Tuning a nanobody against a PerC family regulator

The starting design is a nanobody modelled against a PerC family transcriptional regulator from Kluyvera. All structures and effects on binding here are a model's informed guesses, not measurements.

Target: MSAEINALIVLAQLNETKGFYRRALRLWREISTHFDADKAQCRLASEKIDNCSLHLRIKSPHDAPAGNDKKQHVERDKLKIQQLLKQGYSIKEVQHMTGRSSAFIYKYNPRSKPIH

Starting nanobody: EVQLQASGGGLVQAGGSLRLSCAASGSFSRINFMAWYRQSPGKERELVAKSGDGKTSYADSVKGRFTISNDAAKNTVDLQMNSLKPEDTAVYYCNAFVSVRRGYVTSYTDVWGQGTQVTVSS

Structure prediction before any mutation:
Amino acid sequence: MSAEINALIVLAQLNETKGFYRRALRLWREISTHFDADKAQCRLASEKIDNCSLHLRIKSPHDAPAGNDKKQHVERDKLKIQQLLKQGYSIKEVQHMTGRSSAFIYKYNPRSKPIH
Amino acid sequence: EVQLQASGGGLVQAGGSLRLSCAASGSFSRINFMAWYRQSPGKERELVAKSGDGKTSYADSVKGRFTISNDAAKNTVDLQMNSLKPEDTAVYYCNAFVSVRRGYVTSYTDVWGQGTQVTVSS
Repeated sequence: MSAEINALIVLAQLNETKGFYRRALRLWREISTHFDADKAQCRLASEKIDNCSLHLRIKSPHDAPAGNDKKQHVERDKLKIQQLLKQGYSIKEVQHMTGRSSAFIYKYNPRSKPIH
Repeated sequence: EVQLQASGGGLVQAGGSLRLSCAASGSFSRINFMAWYRQSPGKERELVAKSGDGKTSYADSVKGRFTISNDAAKNTVDLQMNSLKPEDTAVYYCNAFVSVRRGYVTSYTDVWGQGTQVTVSS
């Protein structure tokens, strides 16, 4: 029982590392609803579902540039960064999701005043 | 804050049916999953059924007799309990795992409703 869940977690994490976010998402959803998953495993799975889902929304065929084109996509990345920060993601999470430096992210941070 | 309100318990004869309902209210961004637990006197609280992301799971002791269903528009989860047995007598608790987004932070929290008594007479 617990060995099955641990194996699913390892597989989901492996797929995330390889960038296979659709596969990882399916595995995390299976983990989150698995009868034998404990509360910590469910929390982990819920967090990972949100992360994988975000990666899938950003990584669309229209927005998937060649590696040489990162500079040419500044406007696209600016909008994504602003959207992610407004959604409450941390600077570190945004760096991971966009591949942009913290300096770049701070430059386009939509936060000029605290909300609440 | 997030609150869960459970209803639908009561007394029923063995072989009968009951439908429990649980409604979530308050400030939350998303309900990740909802579940029903139960606790009989002298025993630990146990998971009965869980629903989330279009999937369901059940304890072996209730498979085929109980059905969990949700209505995302109403933020409710129901437990249809058929072919009830005296062994199903317990206090039933609704549970939700929710995310709350405040500004740039998402937090995840486990929320419990008050129990509702189900008693199955022989």

Numbering runs sequentially along each chain, without an antibody scheme. The nanobody covers a largely helical patch using its framework and its binding loops, CDR1 to CDR3. CDR1 reaches target C42, S46 and D50, while CDR2 lies along target R29 to F35. CDR3 meets target K39 and the helix beyond it.

What happens in round 1 if binder F changes to L at position 97, in CDR3?

Prediction: Computed binding holds steady. The ring rested against target R43 and S46, whereas leucine only grazes these and C42. Binder W112 gains contact with target K39. The starting design stays.

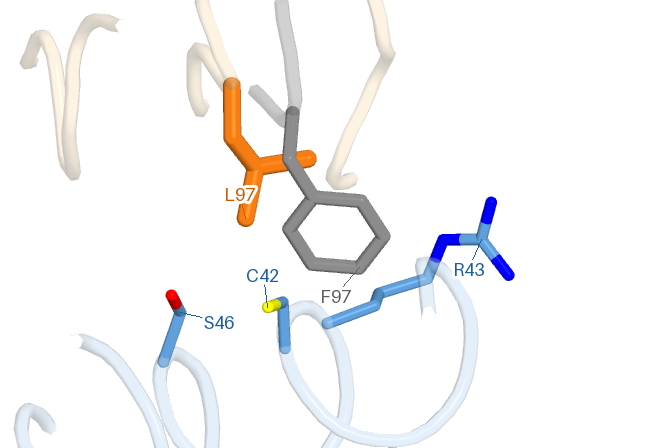
F to L at position 97 beside target C42, R43 and S46, with the old side chain gray, the new one orange and target residues blue. The close-ups each come from a single predicted structure, whose polar contacts are dashed; some don't hold up in repeat predictions, and the text doesn't count them.

What about N to V at position 32, in CDR1, with D to N at position 110, in CDR3?

Prediction: Computed binding goes down, and the model cannot place the binder reliably. N32 lay against target S46, and D110 formed a salt bridge with target K39. Losing that negative charge is a plausible cause, but the changes cannot be separated.

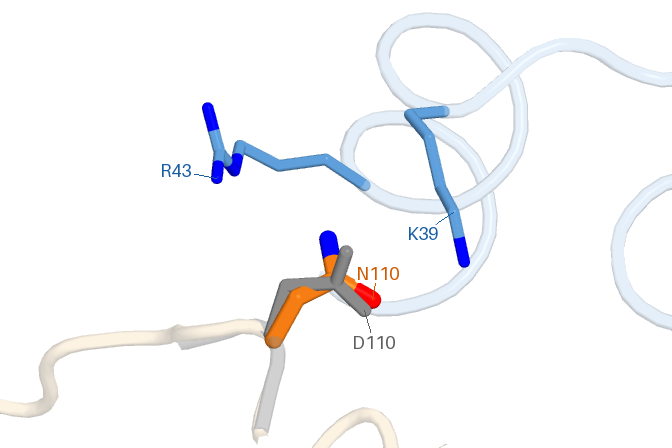
D to N at position 110, near target K39 and R43.

How does CDR2 take K to Q at position 50 with Y to I at position 58?

Prediction: Affinity is predicted to fall, leaving the pose uncertain. Binder K50 hydrogen-bonded to the backbone of target S32 and H34, while Y58 only brushed target F35. Shorter, uncharged glutamine may replace lysine poorly, though either change could be responsible.

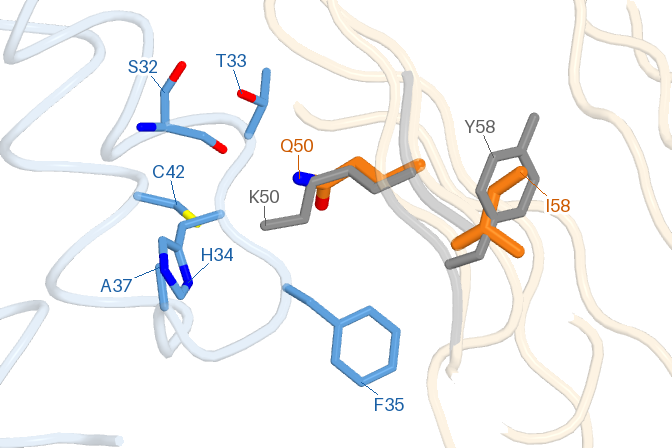
K to Q at position 50 and Y to I at position 58, with target S32 to F35.

What follows from G to Y at position 103, in CDR3?

Prediction: Predicted affinity hardly moves. Both residues merely skim target G88, so the added ring finds little to hold.

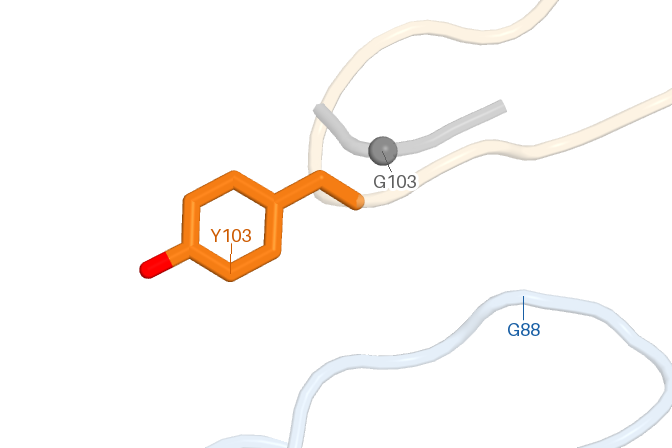
G to Y at position 103, near target G88.

And F to G at position 97?

Prediction: Computed binding goes down, with no dependable pose. Glycine removes the side chain that met target R43 and S46. Since leucine is tolerated, the position seems to need hydrophobic bulk, though not necessarily a ring.

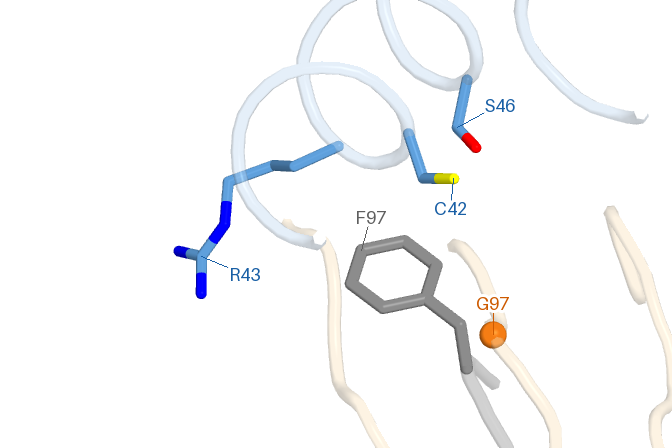
F to G at position 97, with target C42, R43 and S46.

What comes of R to S at position 101 and V to L at position 105, both in CDR3?

Prediction: Predicted affinity stays level. Arginine lightly touched target Q87 to Y89, and serine just reaches G88. Neither residue at 105 makes lasting contact.

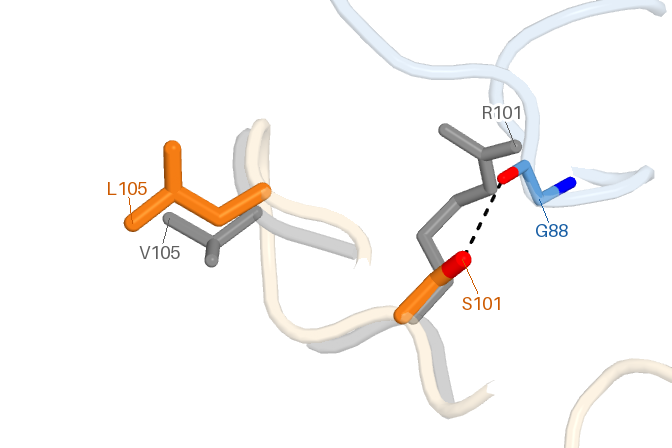
R to S at position 101 and V to L at position 105, with target G88.

How about R to M at position 30, in CDR1?

Prediction: Predicted affinity falls, and the placement becomes doubtful. Methionine is long but neutral, so it cannot keep arginine's salt bridge to target D50, which probably explains the loss.

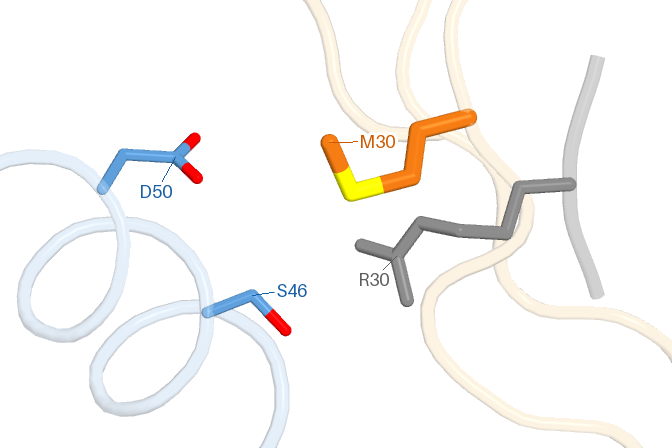
R to M at position 30, near target S46 and D50.

What if K goes to P at position 55, in CDR2, alongside F to L at position 97?

Prediction: Computed binding goes up sharply. Lysine leaned on target T33; with proline, the binder's backbone hydrogen-bonds to that residue. L97 again sits lightly by target C42, R43 and S46. Binder D53 gains contact with target I49, and K50 loses its bond to target S32.

The leucine alone made no difference in round 1, which points to the proline, perhaps because it stiffens the turn in a fitting shape. This becomes the best design so far, and both changes carry forward.

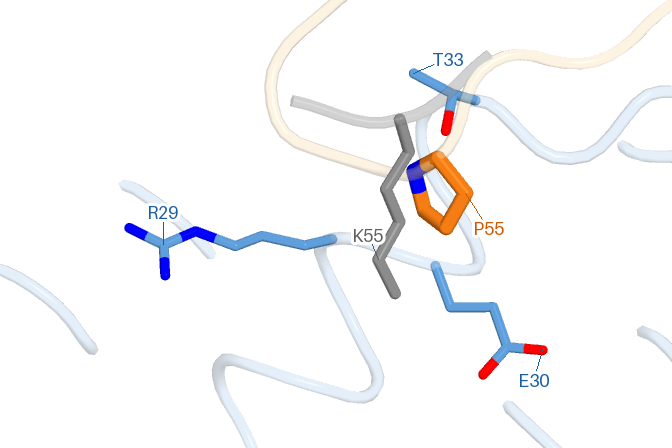
K to P at position 55, with target R29, E30 and T33.

How does the design respond to D to Y at position 110?

Prediction: Predicted affinity falls steeply, and no trustworthy pose emerges. A bulky neutral ring replaces the acid paired with target K39. Together with round 2, this suggests the charge matters.

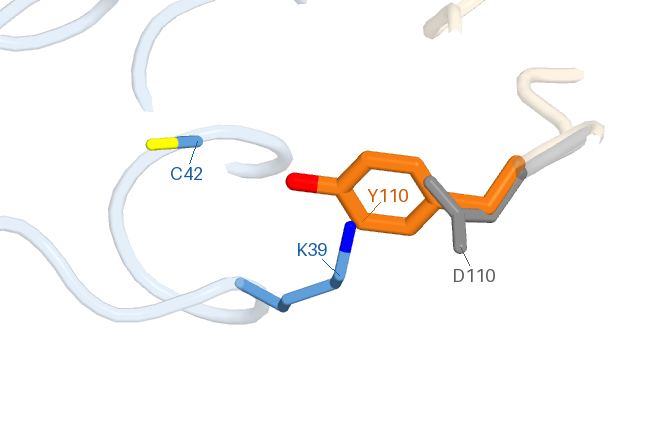
D to Y at position 110, near target K39 and C42.

What about G to A at position 103 with V to E at position 105?

Prediction: Computed binding is much the same. Neither CDR3 position engages the target steadily, before or after.

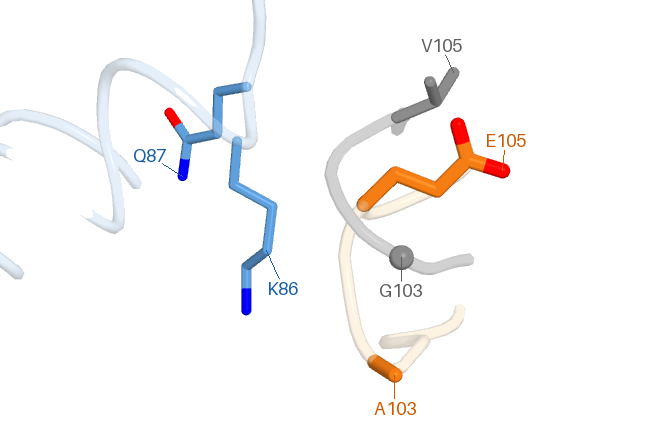
G to A at position 103 and V to E at position 105, with target K86 and Q87.

And G to H at position 103?

Prediction: Again, predicted affinity is essentially unchanged. Histidine, like the glycine it replaces, finds no stable partner on the target.

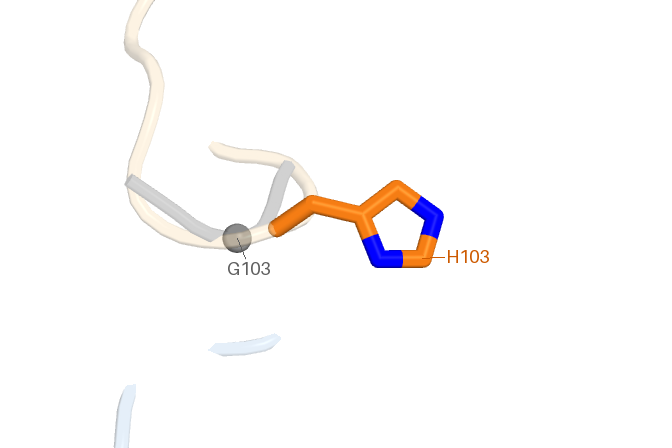
G to H at position 103, with no target residue close enough to show.

What does G to A at position 54, in CDR2, do?

Prediction: Computed binding goes down by a wide margin, and the pose is unresolved. Glycine lay close to target R29, S32 and T33 with only light contact. Even a methyl group may crowd that spot, or the turn may need backbone angles that favor glycine.

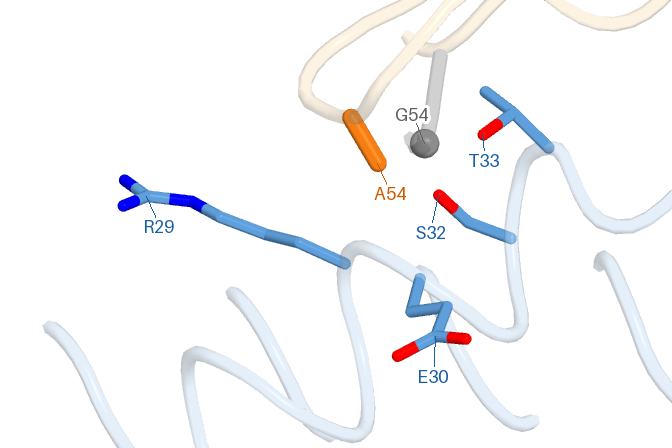
G to A at position 54, with target R29, E30, S32 and T33.

What happens with A to P at position 59, at the end of CDR2?

Prediction: There is a large fall in predicted affinity. Both residues sit against target F35, so the contacts do not explain it. Proline may distort the binder's strand.

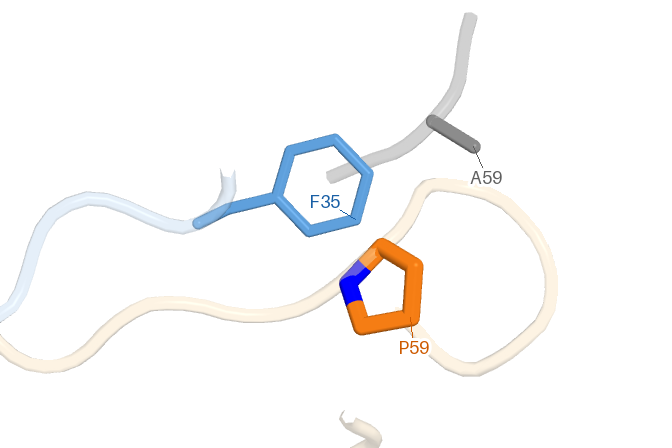
A to P at position 59, beside target F35.

What happens with F to P at position 33, in CDR1?

Prediction: Predicted affinity rises. Proline keeps the contact phenylalanine had with target C42. Binder N32 leaves target S46 to hydrogen-bond with target S32, binder K50 bonds to the backbone of target H34 and A37, and binder D53 lets go of target I49. The smaller, rigid residue may let its neighbors settle into these bonds. P33 joins the best design so far.

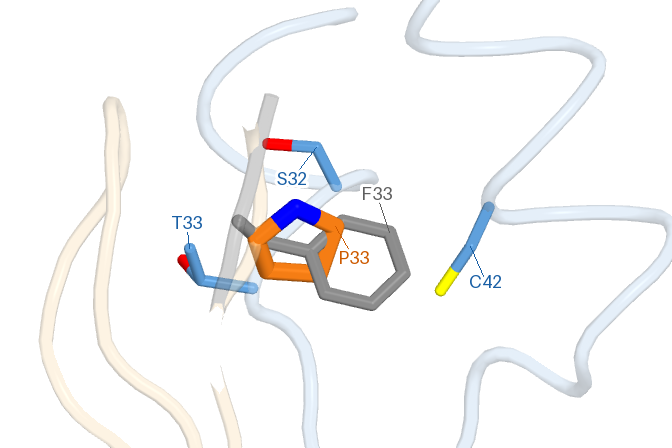
F to P at position 33, with target S32, T33 and C42.

How does CDR3 take Y to G at position 104 with T to D at position 109?

Prediction: Computed binding shows no real shift. Y104 met target K86 in the starting design, but by now neither position holds a steady contact, with old residues or new.

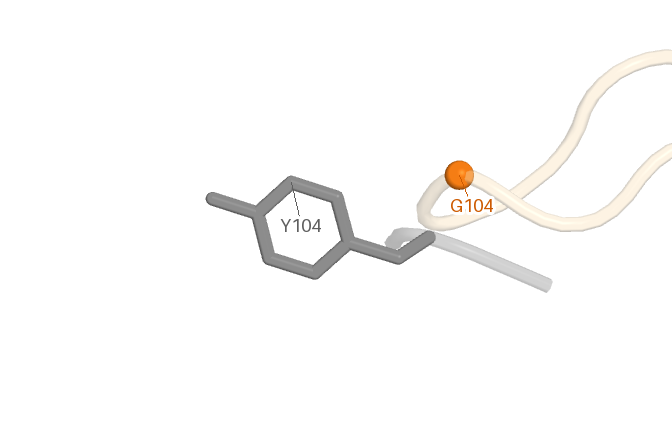
Y to G at position 104, with no target residue within drawing range.

And Y to G at position 104 alone?

Prediction: Predicted affinity stays about where it was. Glycine grazes target G88, and binder R101 settles against target G88 and Y89, apparently to little effect.

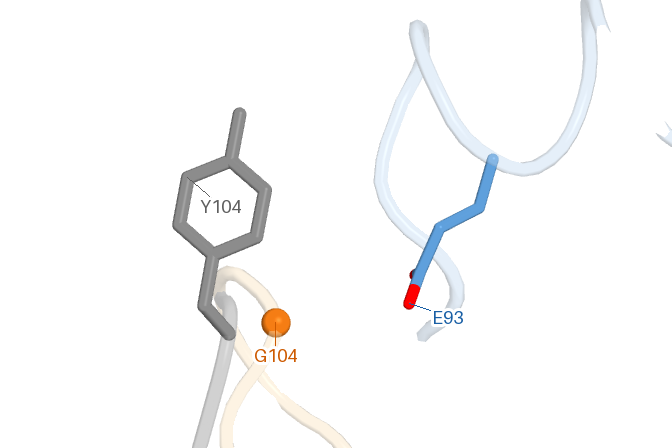
Y to G at position 104, with target E93.

What follows from G to Q at position 52, in CDR2?

Prediction: Computed binding goes down heavily. Glutamine presses on target T33, which glycine only brushed, and the pose shifts. Binder P55 and R101 gain contacts, but N32 and K50 lose their hydrogen bonds to target S32 and A37, and D53 leaves target R29. The side chain probably wedges the loop out of place.

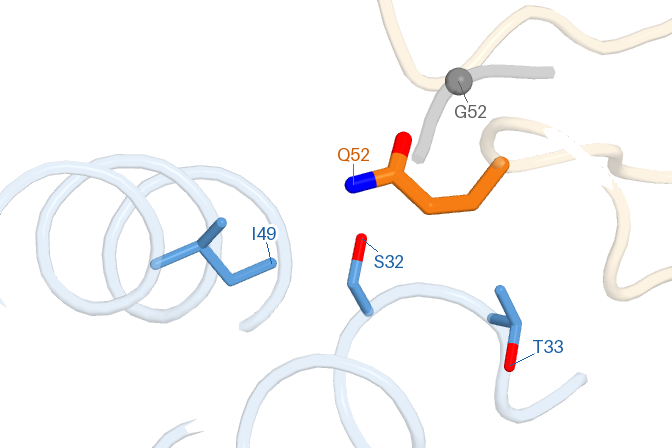
G to Q at position 52, with target S32, T33 and I49.

What about T to S at position 56, in CDR2, with Y to G at position 104?

Prediction: Predicted affinity remains comparable. Neither position has a lasting hold on the target in either version, so trimming them seems harmless.

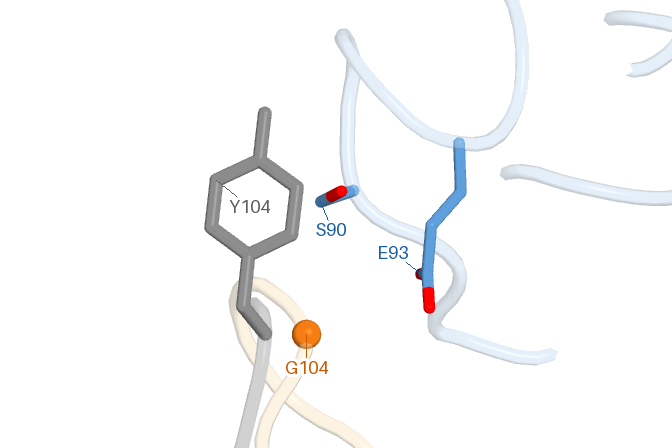
Y to G at position 104, with target S90 and E93.

The best design overall comes from round 14 and carries P33, P55 and L97. Its modelled interface is confident, and its predicted affinity is far above the start.

Final nanobody: EVQLQASGGGLVQAGGSLRLSCAASGSFSRINPMAWYRQSPGKERELVAKSGDGPTSYADSVKGRFTISNDAAKNTVDLQMNSLKPEDTAVYYCNALVSVRRGYVTSYTDVWGQGTQVTVSS

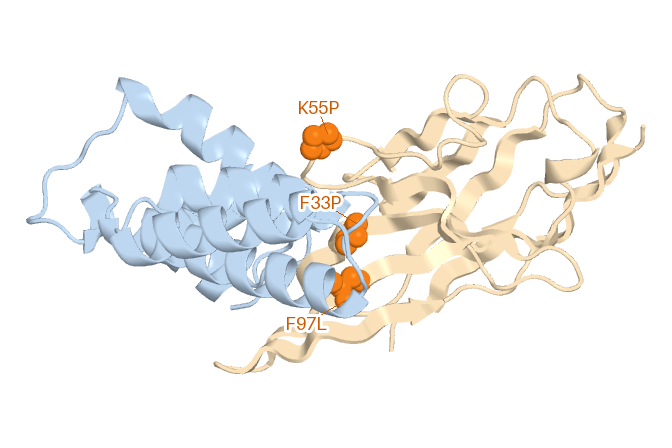
The final complex, with the target pale blue, the binder pale orange and the changed side chains as orange spheres.

The predictions favor a compact CDR2 fitted closely to target R29 through F35. That means glycine at binder positions 52 and 54 and proline at 55, with the backbone at 54 and 55 hydrogen-bonding to target T33. Binder K50 and S57 bond to the target's loop backbone, while L47 and A59 lie against target F35.

Target K39 appears to want an acid at binder position 110, supported by hydrogen bonds from binder Y37 and N95. Target C42 suits proline at binder position 33 and a hydrophobic side chain at 97. Binder Y108 spans target R43, S46 and E47 and bonds to D50, though it was never varied. Binder R30 is worth keeping, even if its salt bridge is not among the final contacts.

The predictions argue against enlarging binder positions 52 or 54, placing proline at 59, stripping 97 to glycine or neutralizing 110. The changes tried at 101 and 103 to 105 bring little computed gain or loss.